Mutating an antibody Fv against a HypC family chaperone

The target was a bacterial HypC/HybG/HupF family hydrogenase formation chaperone.

Target sequence: MCLALPGRVTAIMGDDPMMRIGKVAFSGVITEVNLCFVPDAKVGDYVLVHAGFAITTLDETAAARTFEYLHQERASTLLPES

Starting Fv, numbered sequentially along each chain: VH: EVQLEQSGAELMKPGASVKISCKATGYTSPFYTMEWIKQRPGHSLEWIGEIDPLLGNTYYNEKVKGKVTFTADASSNTAYMQLSSLTSEDSAVYYCARTWKGNSYWGQGTTLTVSS VL: DIELTQSPATLSVTPGDSVSLSCRASQSIRDDLHWYQQKSHESPRLLIKYTSTLMSGIPSRFSGSGSGTDFTLSINSVETEDFGVYFCQQVITLPFTFGGGTKLDIK

In silico complex, binder last:
Amino acid sequence: MCLALPGRVTAIMGDDPMMRIGKVAFSGVITEVNLCFVPDAKVGDYVLVHAGFAITTLDETAAARTFEYLHQERASTLLPES
Amino acid sequence: EVQLEQSGAELMKPGASVKISCKATGYTSPFYTMEWIKQRPGHSLEWIGEIDPLLGNTYYNEKVKGKVTFTADASSNTAYMQLSSLTSEDSAVYYCARTWKGNSYWGQGTTLTVSS
Amino acid sequence: DIELTQSPATLSVTPGDSVSLSCRASQSIRDDLHWYQQKSHESPRLLIKYTSTLMSGIPSRFSGSGSGTDFTLSINSVETEDFGVYFCQQVITLPFTFGGGTKLDIK
């Protein structure tokens, strides 16, 4: 199973698109994430994060569906929590 | 279409607490992210903070630390802001809003008057 | 916190005039600036997102420009329904602060 976690961008640092770092909030935890694969990401966007990289952005509906899926998976898999 | 409906105006005494509600309608799934904005008469808009129940996160502007508490009920698509230890400085119109990705959904505002 | 300074505080004009409203940030906010209009006794209305993207239903006489720290809202040929208060908001980092507003008044 390939684990990608949804999070929300709370800050973006750096002007160079190839060196942009975002602060991404996950369930009570904020961590730094490389945004090089999502150059159009903005603060407030939901992103899927894998291996320290944001791999795609999500709209609100897709983010809500992803969280619903992960709630079901938490009963059978270990996920990061605050 | 998305609409935000806020609870009605409140007249309160200093030292009391009040809870303002904001119900989101027009969604087919739970609505999770909500921002709160304060506007005192003759003053600018003040961003108070946000609640993101999808992640279980809240953010409070440092200027309101200890004054406000955000909660949400995903089953009813309703967000709440509680203000405690009210003073005359808390008299304002309070808005809930959703501006994510440049969307512009604003509640009608809730007028709070705190007078002795 | 990022401070936004709007100028002028009040701008008095005659319908048909063209105007520019300024918003300056205390540090670079790239293009992450929104413009709102608030009429008396109403909720704010988003006019322009991300510096220059006009919201659906907003007249084309409104436009936005700028980047970094210096931003402008322009209204070509002001109409009577345009009078009110205009706010800028930065959306680059929490807390998403607002400017002090510019009141657009009829002269």

All structures and binding effects here were computed, not measured.

Round 1 tried VH Lys101→Arg/VL Asp31→Asn, which was predicted to strengthen binding greatly. VH Lys101 had only grazed target Asp45, whereas arginine formed a salt bridge with it and lay against target Lys42, perhaps helped by its broad guanidinium group. VL Asn31 gave up a salt bridge to that lysine. The pair shared the credit and became the working design.

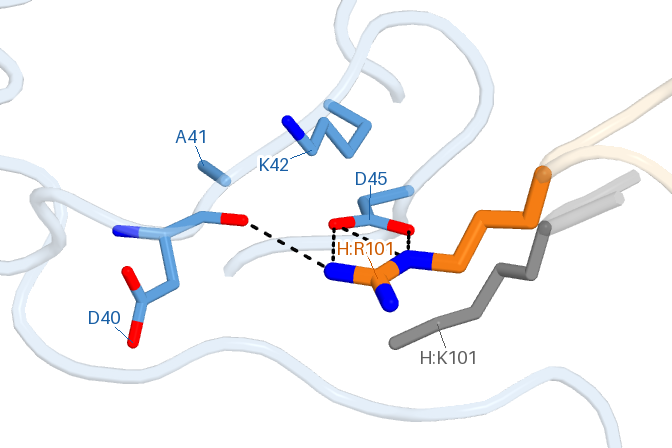
VH Lys101→Arg near target Lys42 and Asp45, with the old side chain gray, the new one orange and target residues blue. The close-ups each come from a single predicted structure, whose polar contacts are dashed; the text counts only contacts that most of the models share.

In round 2, VH Ser29→Pro/Asp52→Gly left the modelled hold looser than the working design's. VH position 29 made no lasting contact either way, but glycine erased the hydrogen bond from VH Asp52 to target Tyr46, and VH Leu54 lost that ring too. Poorer support for the tyrosine was a plausible cause.

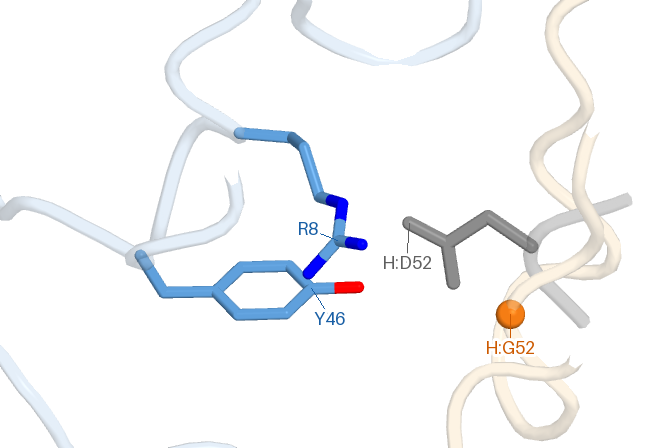
VH Asp52→Gly near target Arg8 and Tyr46.

The computed outcome for round 3, VH Trp100→Arg/VL Arg30→Gly, was a large loss. VH Arg100 gained a salt bridge to target Asp45 but brought positive charge near target Arg8, while VH Arg101 lost its packing against the aspartate. VL Gly30 gave up contact with target Ile12. Repulsion and lost packing may have outweighed the new bridge.

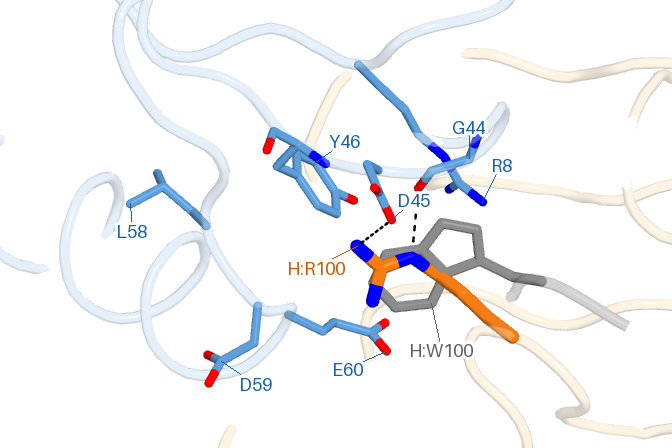
VH Trp100→Arg near target Arg8, Asp45 and Glu60.

Round 4 brought VH Asp52→Arg/Leu54→Gly, predicted to weaken binding severely. No reliable bound arrangement emerged, so the new contacts were unknown. The old residues had supplied a hydrogen bond to target Tyr46 and nonpolar contact with target Ala63, Ala64 and Phe67, which glycine would struggle to replace.

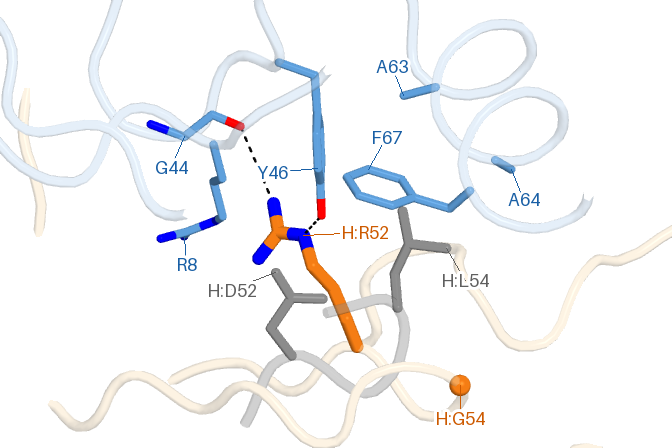
VH Asp52→Arg/Leu54→Gly near target Arg8, Tyr46 and Phe67.

In round 5, VH Phe31→Tyr/Thr33→Arg loosened the predicted grip. Either ring at VH position 31 rested on target Ala64. VH Arg33 added a hydrogen bond to the target Gly44 backbone, but placed a positive charge against target Arg8, where neutral threonine had sat. That repulsion seemed the likelier culprit.

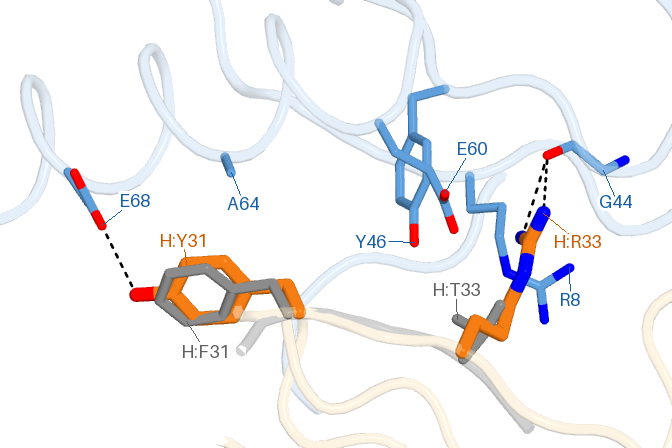
VH Phe31→Tyr/Thr33→Arg near target Arg8, Gly44 and Ala64.

For round 6, VH Tyr32→Arg/Arg101→Leu, the modelled result was a heavy loss. VH position 32 kept touching target Glu60. VH Leu101, however, met only target Gly44, abandoning the salt bridge to target Asp45 and the packing against target Lys42. A nonpolar side chain probably suited this charged patch poorly.

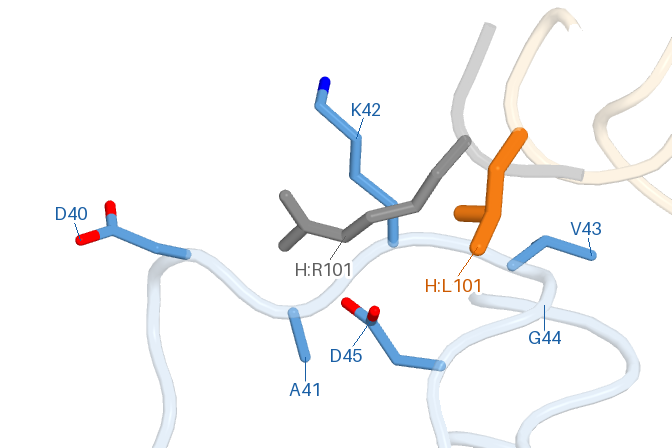
VH Arg101→Leu near target Lys42, Gly44 and Asp45.

Round 7 tested VH Leu54→Pro/VL Leu94→Arg, and the prediction was much weaker binding. Proline retained target Phe67 but lost leucine's contacts with target Tyr46, Ala63 and Ala64. VL Arg94 still hydrogen-bonded to the target Thr10 backbone, but its charge approached target Arg8. Either change could have hurt.

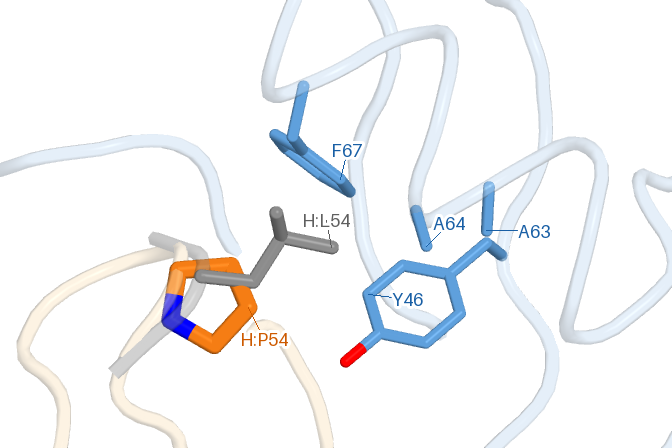
VH Leu54→Pro near target Tyr46, Ala63, Ala64 and Phe67.

In round 8, VH Arg101→Lys/VL Ile92→Val left the computed hold far looser. Lysine kept the charge yet made no stable contact, suggesting that arginine's shape mattered at target Asp45. The smaller VL Val92 also lost the packing and backbone hydrogen bond with target Ile12, so the blame could not be divided.

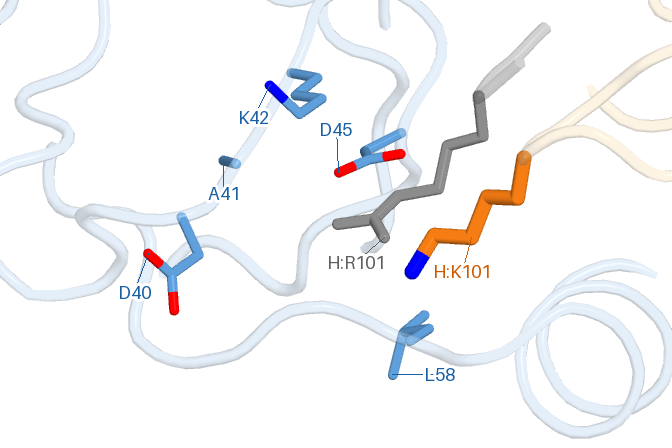
VH Arg101→Lys near target Lys42 and Asp45.

The predicted outcome of round 9, VH Leu55→Gln/VL Thr93→Asn, was a loss. Glutamine hydrogen-bonded to the backbone of target Pro6 and Ser27 but no longer covered target Tyr46, and asparagine only brushed target Ala11, where threonine had packed. The polar bonds apparently failed to repay the lost packing.

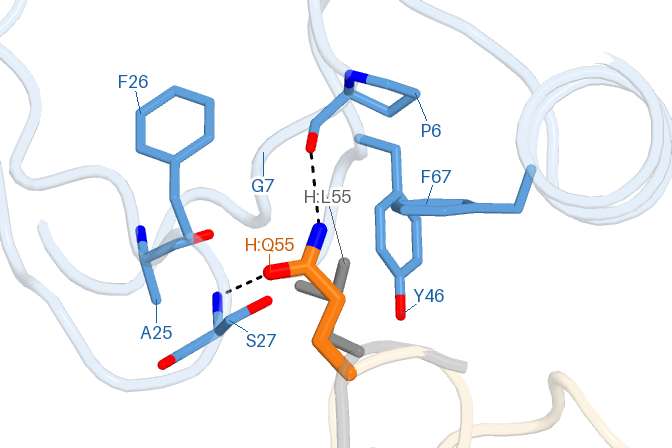
VH Leu55→Gln near target Pro6, Ser27, Tyr46 and Phe67.

Round 10 introduced VH Glu50→Ile/Asp52→Thr, computed to weaken binding sharply. The complex was too uncertain to read contacts from. The mutations removed the acids that had paired with target Arg8 and hydrogen-bonded to target Tyr46, which may have anchored this loop.

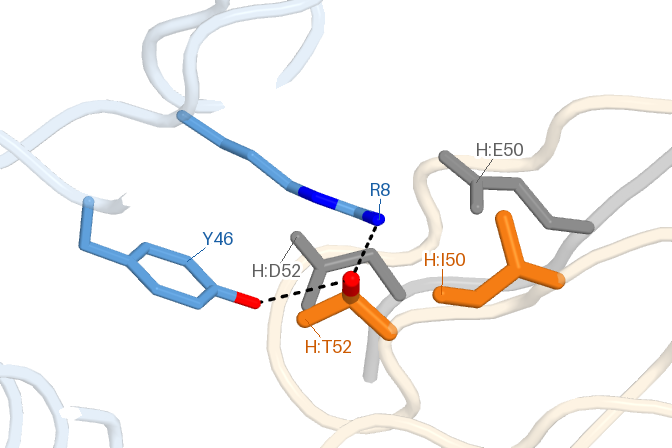
VH Glu50→Ile/Asp52→Thr near target Arg8 and Tyr46.

In round 11, VL Arg30→Asp/Ile92→Thr made the predicted grip much looser. VL Arg30 had sat near positive target Arg20 and Lys42, but aspartate landed near target Asp15, trading one like-charge pairing for another. Both mutated positions also lost target Ile12, a likely cost that echoed round 8.

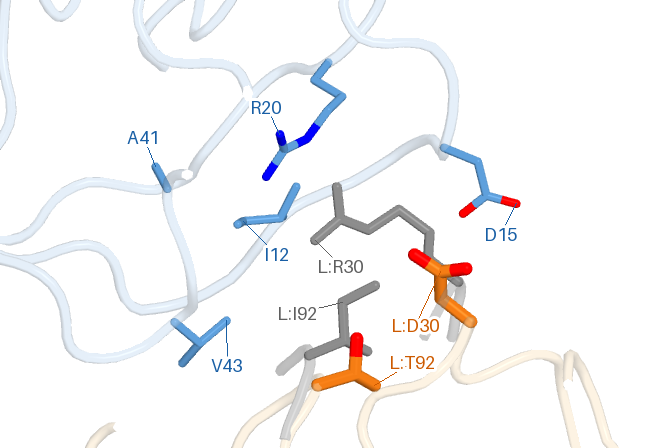
VL Arg30→Asp/Ile92→Thr near target Ile12, Asp15 and Arg20.

For round 12, VH Leu54→Ile/Asn103→Asp, the computed result was a gain over the working design from round 1, and both were kept. Isoleucine preserved contact with target Tyr46, Ala63 and Ala64 while exchanging target Phe67 for Glu60. Its branching may have fitted the helix better, although VH position 103, without lasting contact before or after, could have acted indirectly.

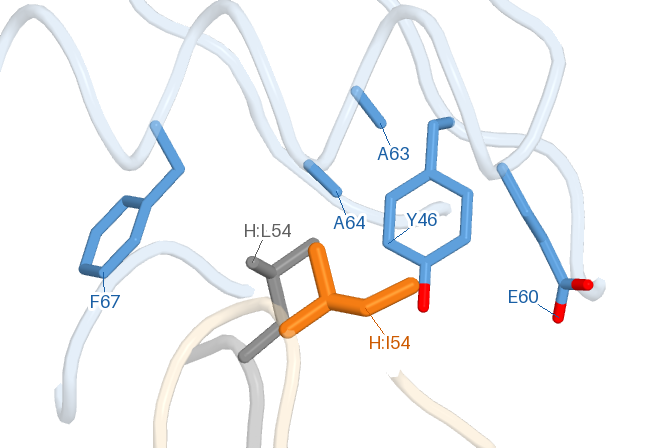
VH Leu54→Ile near target Tyr46, Glu60, Ala63 and Ala64.

Round 13 tried VH Thr33→Val/Gly56→Asp, which was predicted to strengthen binding and joined the working design. Valine, similar in shape to threonine but lacking its hydroxyl, leaned on the same target Arg8. VH position 56 had no consistent partner in either form. The contacts did not explain the gain.

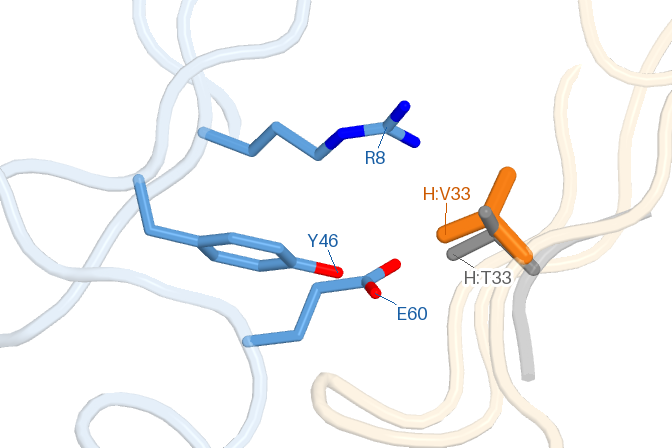
VH Thr33→Val near target Arg8, Tyr46 and Glu60.

In round 14, VH Ser29→Gly/VH Trp100→Lys/VL Val91→Ser tightened the modelled hold, and all three were carried forward. Tryptophan had by then been resting on target Arg8, Val43 and Gly44. Lysine instead formed a salt bridge with target Glu60, replacing one from VH Arg98, and avoided the like-charge encounter that arginine had in round 3. VH Gly29 made no stable contact, but its flexibility may have helped VH Tyr27 and VH Pro30 reach that glutamate. VL position 91 still only skimmed target Val43. No single mutation could be credited.

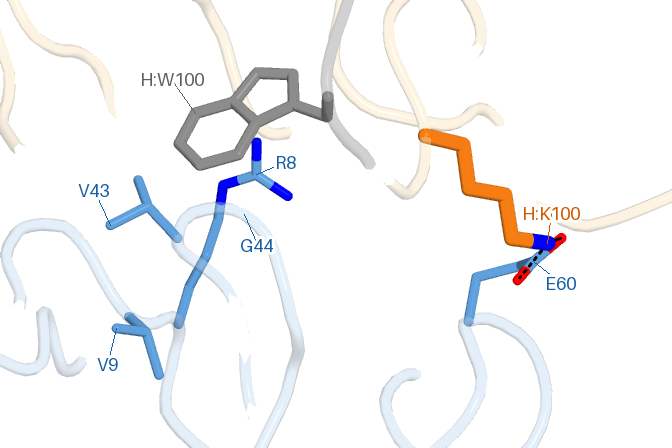
VH Trp100→Lys near target Arg8, Val43, Gly44 and Glu60.

The predicted outcome for round 15, VL Arg30→Tyr/Ser91→Ala, was a wash, so neither was kept. Tyrosine removed the charge near target Arg20 and Lys42, lay along target Met13 to Asp15 and hydrogen-bonded to the target Gly14 backbone. VL position 91 remained marginal. These contacts looked favorable and left the flat result unexplained.

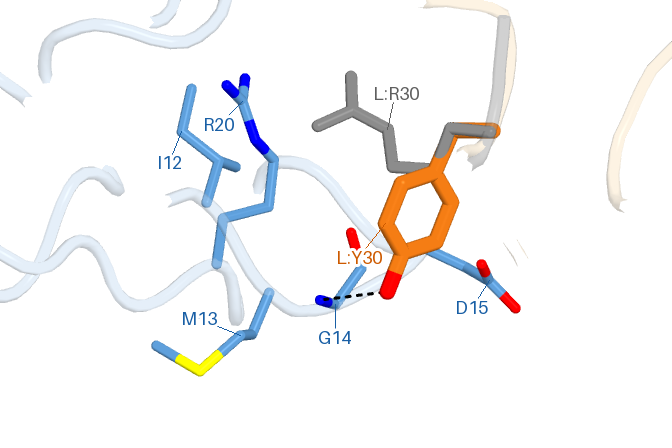
VL Arg30→Tyr near target Met13, Gly14, Asp15 and Arg20.

The best design therefore combined rounds 1, 12, 13 and 14. It was predicted to bind far better than the starting Fv, with a confidently modelled interface.

Final sequence: VH: EVQLEQSGAELMKPGASVKISCKATGYTGPFYVMEWIKQRPGHSLEWIGEIDPILDNTYYNEKVKGKVTFTADASSNTAYMQLSSLTSEDSAVYYCARTKRGDSYWGQGTTLTVSS VL: DIELTQSPATLSVTPGDSVSLSCRASQSIRNDLHWYQQKSHESPRLLIKYTSTLMSGIPSRFSGSGSGTDFTLSINSVETEDFGVYFCQQSITLPFTFGGGTKLDIK

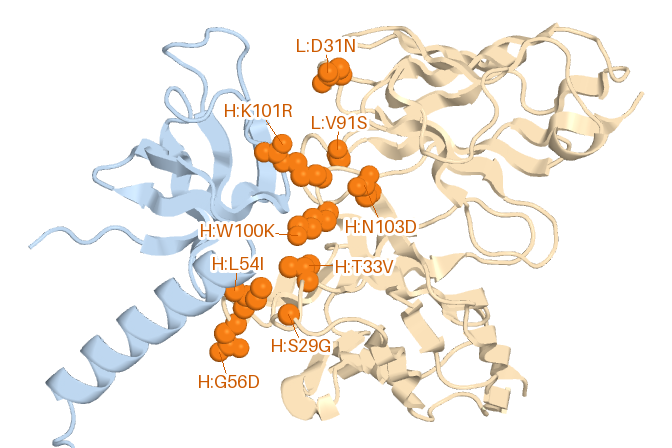
The final complex, with the target pale blue, the binder pale orange and side chains that differ from the start as orange spheres.

Overall, the predictions favored matched charges: VH Glu50 for target Arg8, VH Arg101 for target Asp45 and VH Lys100 for target Glu60. Around target Tyr46 and the nearby helix, they favored a hydrogen-bonding VH Asp52 and branched nonpolar side chains at VH positions 54 and 55. A small neutral residue suited VH position 33, while VL Ile92, Thr93 and Leu94 lined target Thr10 to Ile12 through packing and backbone hydrogen bonds. Since mutations always came in groups, these preferences were inferences. The changes to avoid were adding positive charge beside target Arg8, stripping contacts from target Tyr46, replacing VH Arg101 and shrinking VL Ile92.